Designing an antibody Fv against Coccinellini ejaculatory bulb-specific protein 3-like

How does an antibody grip a surface crowded with charges of both signs? This site on ejaculatory bulb-specific protein 3-like, from Coccinellini ladybirds, is largely helical, with a run of glutamates beside a group of lysines and an arginine, and a little nonpolar surface between them. Charged groups are comfortable in water, so a binder that covers them must offer something in return.

The target sequence is: MKLLLLFVFAAAATTVYCDLKDVDKTLAKIDFEAVRASGRLLENMFNCLIDGVRCTPDAKELRKFLPEILETCCAECTEKLYGETKRMVDFLHKYKPEYGKRALDKFDPDGTLVGKCDAAFQAKGINLSGFRM

The starting Fv is: VH: EVQLLESGGGLVQPGGSLRLSCAASGFIFSVYAMSWVRQAPGKGLEWVSAIDDSGDITYYADSVKGRFTISRDNSKNTLYLQMNSLRAEDTAVYYCAKLNMISMSITFWGQGTLVTVSS VL: DIVMTQSPDSLAVSLGERATINCKSSQSVFSSNTSADSLAWYQQKPGQPPKLLIYWGDIRASGVPDRFSGSGSGTDFTLTISSLQAEDVAVYYCQQGGNGTITFGQGTKVEIK

Predicted structure:
Amino acid sequence: MKLLLLFVFAAAATTVYCDLKDVDKTLAKIDFEAVRASGRLLENMFNCLIDGVRCTPDAKELRKFLPEILETCCAECTEKLYGETKRMVDFLHKYKPEYGKRALDKFDPDGTLVGKCDAAFQAKGINLSGFRM
Amino acid sequence: EVQLLESGGGLVQPGGSLRLSCAASGFIFSVYAMSWVRQAPGKGLEWVSAIDDSGDITYYADSVKGRFTISRDNSKNTLYLQMNSLRAEDTAVYYCAKLNMISMSITFWGQGTLVTVSS
Amino acid sequence: DIVMTQSPDSLAVSLGERATINCKSSQSVFSSNTSADSLAWYQQKPGQPPKLLIYWGDIRASGVPDRFSGSGSGTDFTLTISSLQAEDVAVYYCQQGGNGTITFGQGTKVEIK
Repeated sequence: MKLLLLFVFAAAATTVYCDLKDVDKTLAKIDFEAVRASGRLLENMFNCLIDGVRCTPDAKELRKFLPEILETCCAECTEKLYGETKRMVDFLHKYKPEYGKRALDKFDPDGTLVGKCDAAFQAKGINLSGFRM
Repeated sequence: EVQLLESGGGLVQPGGSLRLSCAASGFIFSVYAMSWVRQAPGKGLEWVSAIDDSGDITYYADSVKGRFTISRDNSKNTLYLQMNSLRAEDTAVYYCAKLNMISMSITFWGQGTLVTVSS
Repeated sequence: DIVMTQSPDSLAVSLGERATINCKSSQSVFSSNTSADSLAWYQQKPGQPPKLLIYWGDIRASGVPDRFSGSGSGTDFTLTISSLQAEDVAVYYCQQGGNGTITFGQGTKVEIK
């Protein structure tokens, strides 16, 4: 009874939908410490994520998740994605705040996204609004 | 698992009213925009309406503007479509749709509920 | 409004062969805010709701088989099924969202020949 029902549920559970469950596999392919340590690698990553240009295959794969992340204020992000986001935002505040501002100017030109998302990110220790001060 | 379950469809006379409901589960409903899309029998897809995550901003196709009202109750994980002044051309299967406002794509579709407007 | 025109209206393709569907918009569907084309493809099998295959012109949605690919930019887009399978019999729709509105193409029926 149980094995056959599990196979039926598993087959039904393979219905296609957009979610973030696969993002951790993509994150594992990227050495974010190396990216933060290199001005060229950092610029290329942000060119890809923001403008969709000069993408490595791994960065292009990461870009696939932006619509879900941005729409939901990362509400359905994995623990690993939250952690990497916090590490990157902390780095940008300290060393490269112009990248944080550039990202917000592109995705949130009228401030609506930060207005909607800032409380959720602050609860996780992620400061987005500080890039526009 | 994401689920969108529409209800409230049926037979209604021209000029009548009907309210559709869509029960959502398997995702955080309150952080997603939602939409209604319809499909007349044997025809293609037609976008009807959308609503942002908080319910503050609504959008309508010209063909339904002034007659239909989209709303949501985030405490009940439910999307609604109030349809007034119904016409024969409103006859369709109505799909509840999870909309991503960044990609402007519909990431998940419900099973649909049939609305028939006929004398 | 942006008019979405698909071609052909229908096609029959042998199992394992390539199916190609074209979609043309009356104006660009590129969104400067995302630097991406707001163009999606949906599959609707008989008696089922549509399912998202591709978004942003060429990005495959989660769980969609690798045989589905999107290409094109601006106003001219293509959905390719590299090796048609029996379960791919469906109507395929393109959809734009690049001008604050959502409109669909008329659909393309794909059958096994």

Numbering runs sequentially along each chain. Binder residues carry VH or VL, and residues without a prefix are the target's. At the outset, VH faces E68, E71 and E76 and covers P67 and L70, while VL faces K60, R63, K64 and K106. Each step edits the reference, meaning the best design so far. All structures and binding effects here come from computation rather than measurement.

1. Is this binder improved by VH I102M? It appears not; predicted binding worsens sharply. In CDR-H3, the isoleucine rests against P67, L70 and E71, whereas with methionine the complex cannot be placed reliably. Both are hydrophobic, so the difference may be shape: a compact, branched side chain gives way to a longer, flexible one. The starting design remains the reference.

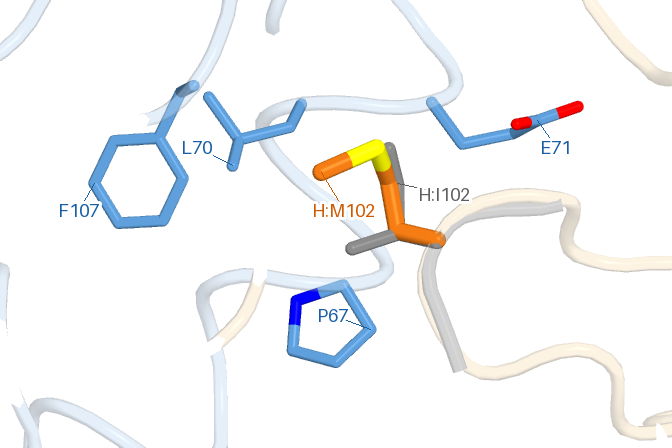
VH I102M beside P67, L70, E71 and F107, with the old side chain gray, the new one orange and target residues blue. Throughout, dashed lines are the polar contacts of just the one model drawn; the discussion ignores those that don't recur across predictions.

2. Suppose we introduce VL S32N and VL N33R. What happens to binding? It is predicted to increase. In CDR-L1, VL 32 keeps its backbone hydrogen bond to K106. VL N33 only grazes K106 and F107, but the longer arginine lies against F107 and hydrogen-bonds to its backbone. That makes arginine the likelier contributor, though neither edit is tested alone. Both enter the reference.

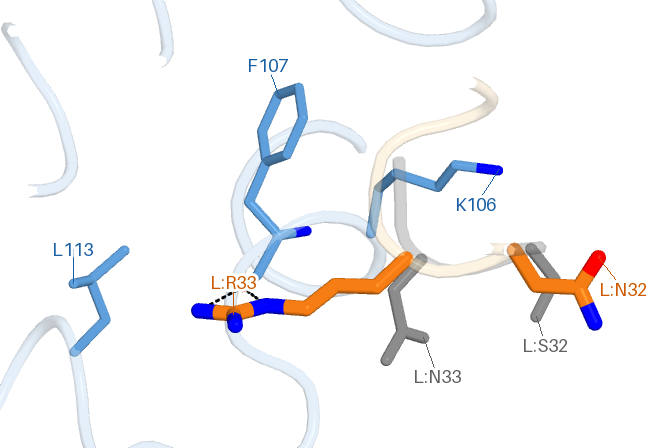
VL S32N and VL N33R near K106, F107 and L113.

3. What happens if we go with VH Y32K? Nothing really; computed binding is roughly unchanged. This CDR-H1 tyrosine hydrogen-bonds to E68 and E76 and packs against them and T72. Lysine forms salt bridges with D19, E68 and E76 and still touches T72. Nearby, VH I28 reaches Y17 and VH N100 hydrogen-bonds to E71. Perhaps these gains only offset the lost ring and the cost of stripping water from the charges. Tyrosine stays.

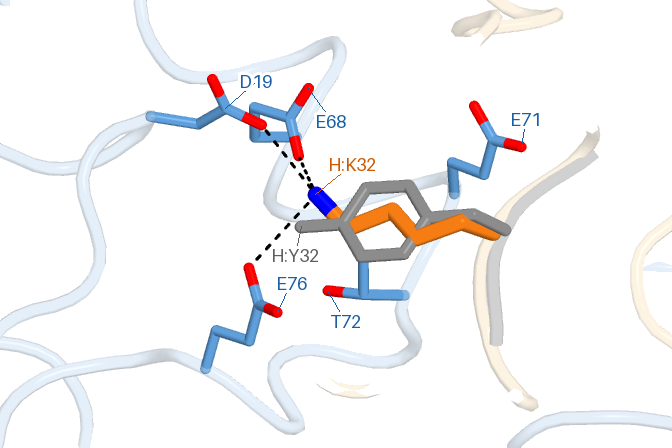
VH Y32K among D19, E68, E71, T72 and E76.

4. Weaker or stronger: the binder with VH F108L and VL N32R? Neither, by prediction. The CDR-H3 phenylalanine touches T15, while the smaller leucine makes no lasting contact. Arginine at VL 32 preserves the hydrogen bond to K106, which uses the binder's backbone and so needs no particular side chain. Neither edit is kept.

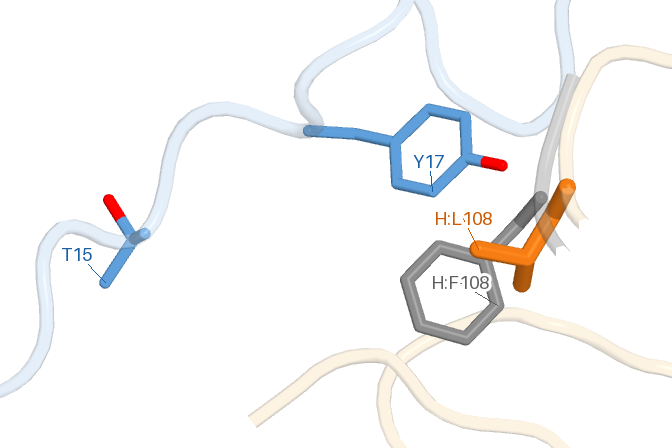
VH F108L near T15 and Y17.

5. Is the binder improved by VH I28R with VH L99Y? It appears not; modelled binding worsens. In CDR-H1, arginine retains the backbone hydrogen bond and packing with E76, but loses isoleucine's contact with A75 and forms no salt bridge. In CDR-H3, tyrosine merely brushes E71, as leucine does. The lost packing or the added ring's bulk could be responsible; the pair cannot tell us which, and both are dropped.

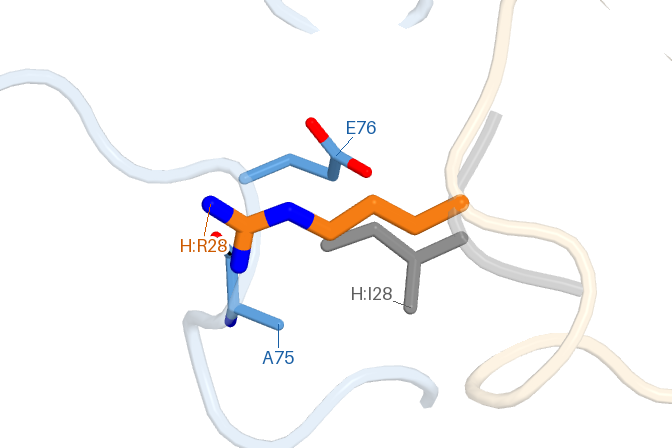
VH I28R next to A75 and E76.

6. Suppose we introduce VH I102P. What happens to binding? The prediction falls steeply. Isoleucine's fit against P67, L70 and E71 gives way to a complex with no dependable arrangement. Proline has less reach, restricts the backbone and lacks an amide hydrogen. Together with methionine, it suggests that this position needs a particular shape as well as nonpolar character. Isoleucine stays.

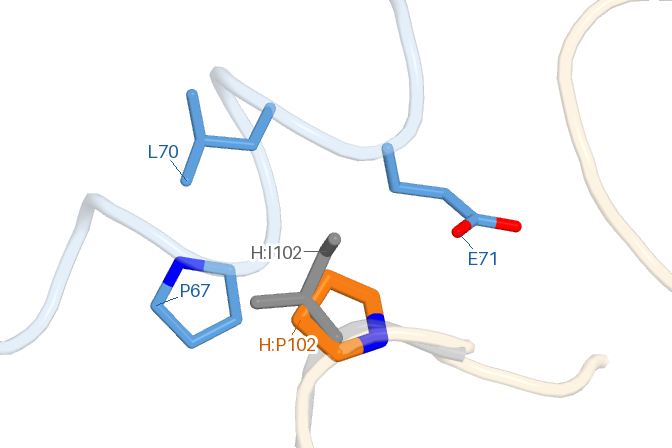
VH I102P, with the variant laid onto the earlier design's pose beside P67, L70 and E71.

7. What happens if we go with VL N32Y? Predicted binding hardly moves. The backbone hydrogen bond to K106 persists, and the ring adds no contact. Asparagine, arginine and tyrosine all bond in the same way here, so the side chain probably matters little. The reference keeps asparagine.

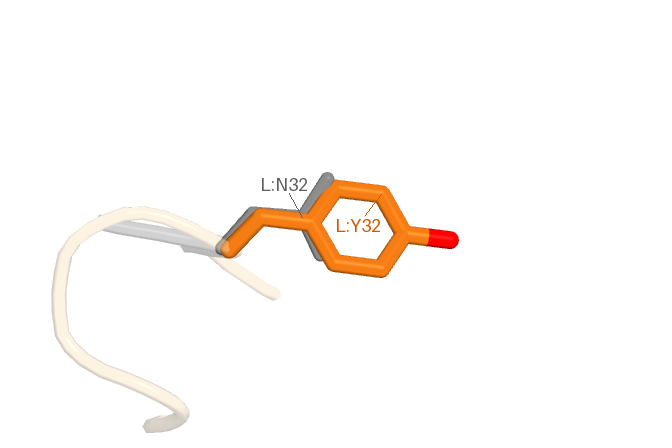
VL N32Y, with no target residue close enough to be drawn.

8. Weaker or stronger: the binder with VL Y55V? Much weaker, by prediction. This framework tyrosine, just before CDR-L2, packs against K64 and hydrogen-bonds to its backbone. With valine, the model finds no convincing placement. Valine has neither the hydroxyl nor the broad ring, and either loss could matter. Tyrosine is retained.

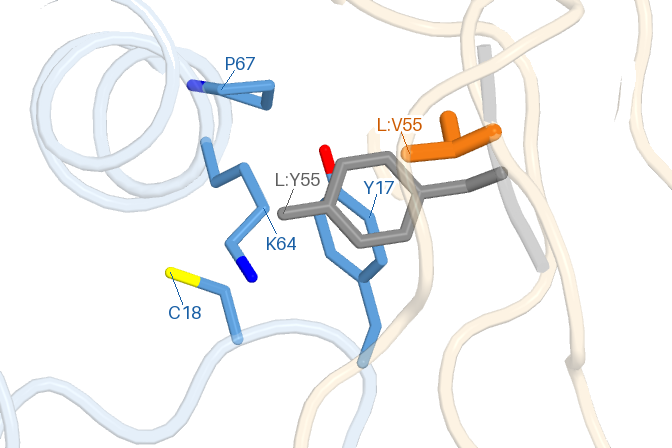
VL Y55V near Y17, C18, K64 and P67.

9. Is the binder improved by VL S35N? It appears not; computed binding is far worse. The CDR-L1 serine sits against D51 and hydrogen-bonds to K106, while its backbone bonds to R63. Asparagine keeps only a packing contact with K106, and the salt bridge from VL D58 to K60 also disappears. The larger amide probably fits poorly and displaces its neighbours. Serine stays.

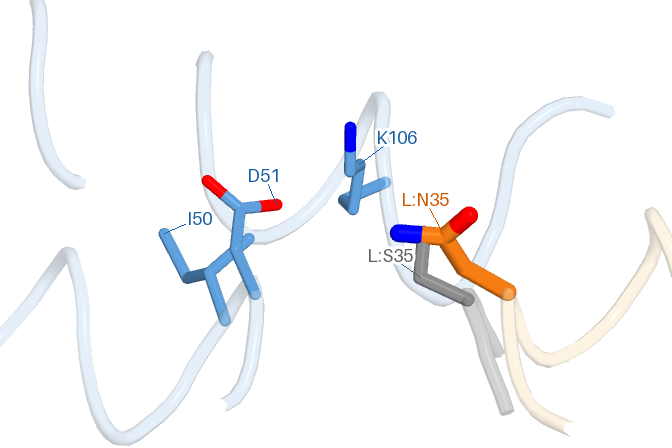
VL S35N near I50, D51 and K106, with the old binder laid onto the new pose.

10. Suppose we introduce VH F108L alone. What happens to binding? It is expected to stay put. Contact with T15 is again lost, while VH T107 now touches Y17. Seen alongside step 4, this suggests that the phenylalanine's contact contributes little. The edit is left out.

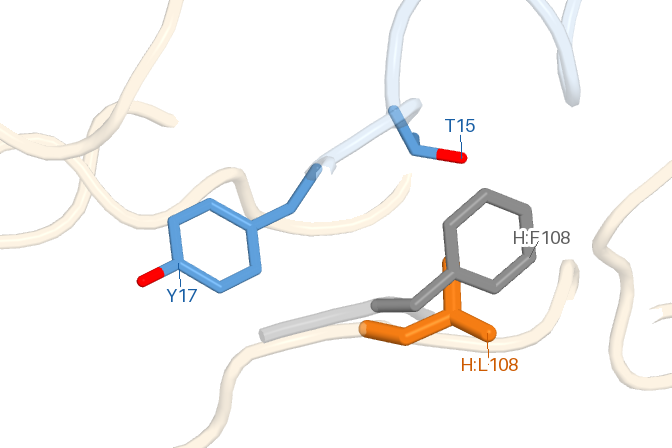
VH F108L on its own, near T15 and Y17.

11. What happens if we go with VL S62T? Modelled binding is about the same. This CDR-L2 serine skims Y17, C18, D19, K21 and D22, and threonine skims all of those but K21. An extra methyl group at so loose an edge seems to have little to grip. The reference is unchanged.

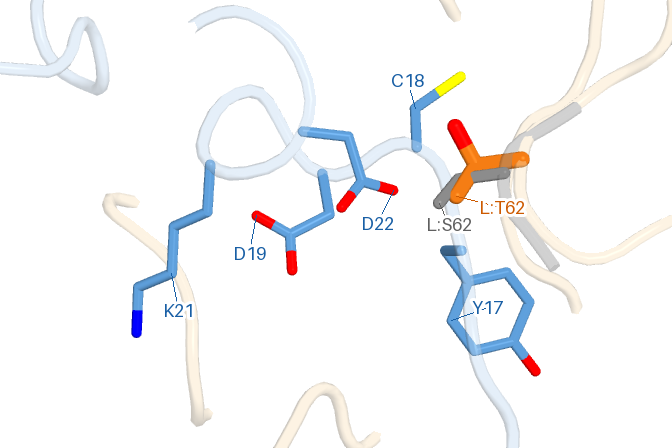
VL S62T near Y17, C18, D19, K21 and D22.

12. Weaker or stronger: the binder with VL I59A? Stronger, by prediction. Alanine touches K64 just as isoleucine does, and the backbone of neighbouring VL R60 gains a hydrogen bond to that lysine. Removing bulk may let CDR-L2 and K64 settle closer together. Alanine joins the reference.

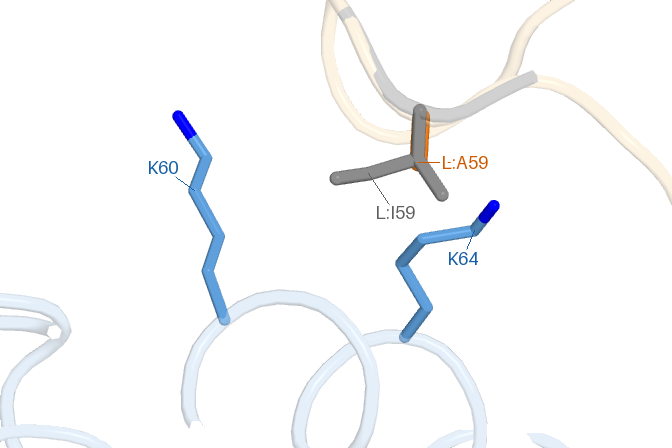
VL I59A beside K60 and K64.

13. Is the binder improved by VH T107E? It appears not; predicted binding barely changes. The CDR-H3 threonine only grazes Y17 and D19. Glutamate puts a negative charge near E68, and the salt bridge between VH K98 and D19 is lost. Both changes look unfavourable, so the contacts do not explain the neutral result. Threonine stays.

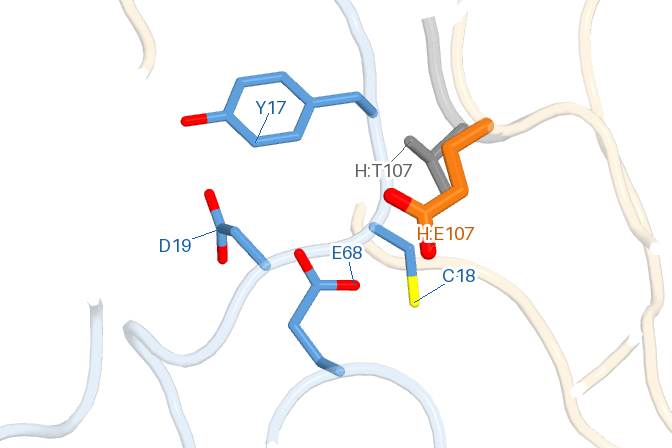
VH T107E near Y17, C18, D19 and E68.

14. Suppose we introduce VH Y32R. What happens to binding? It is predicted to increase. Tyrosine's hydrogen bonds to E68 and E76 become salt bridges, and packing shifts from those residues and T72 to E71. VH I28 also reaches Y17, and VH N100 hydrogen-bonds to E68. Since lysine gave no gain, charge alone seems insufficient. Arginine's flat guanidinium may combine charge pairing with ring-like packing, although lysine was tried before VL I59A was present. Arginine is kept.

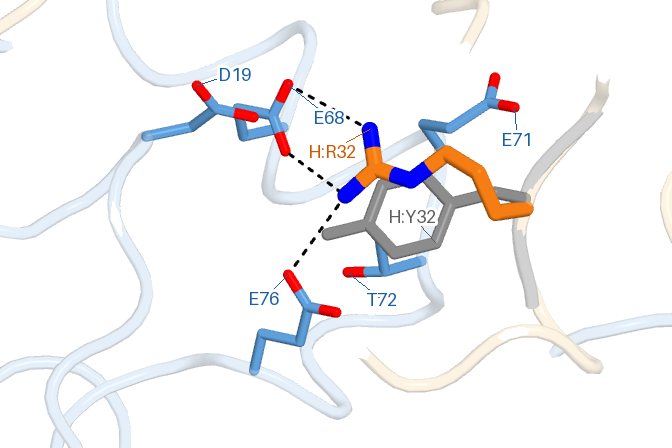
VH Y32R among D19, E68, E71, T72 and E76.

The best design overall carries VH Y32R with VL S32N, N33R and I59A. It is predicted to bind far better than the starting design, and its interface is modelled with confidence.

Its sequence is: VH: EVQLLESGGGLVQPGGSLRLSCAASGFIFSVRAMSWVRQAPGKGLEWVSAIDDSGDITYYADSVKGRFTISRDNSKNTLYLQMNSLRAEDTAVYYCAKLNMISMSITFWGQGTLVTVSS VL: DIVMTQSPDSLAVSLGERATINCKSSQSVFSNRTSADSLAWYQQKPGQPPKLLIYWGDARASGVPDRFSGSGSGTDFTLTISSLQAEDVAVYYCQQGGNGTITFGQGTKVEIK

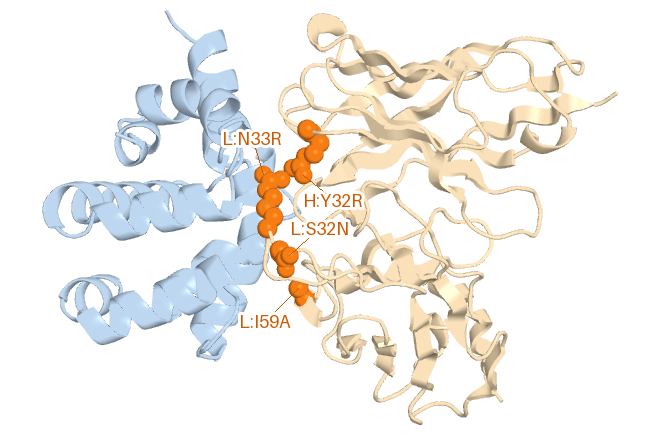
The whole final complex, with the target pale blue, the binder pale orange and side chains that differ from the start as orange spheres.

So what does this target want? The predictions favor branched, nonpolar isoleucine at VH 102 over P67 and L70, tyrosine at VL 55 against K64, and a small hydroxyl side chain at VL 35 by D51 and K106. Around these, they favor arginine at VH 32 for E68 and E76, a small residue at VL 59 beside K64, and probably arginine at VL 33 for F107. Salt bridges from VH D53 to K116 and VL D58 to K60 also feature, though neither residue is edited.

The predictions argue against methionine or proline at VH 102, valine at VL 55, asparagine at VL 35, and VH I28R combined with VH L99Y. They are indifferent to the substitutions tried on the reference at VL 62, VH 107 and VH 108, and to arginine or tyrosine at VL 32. Even on this highly charged surface, they favor an opposite charge only where the side chain also seems to fit.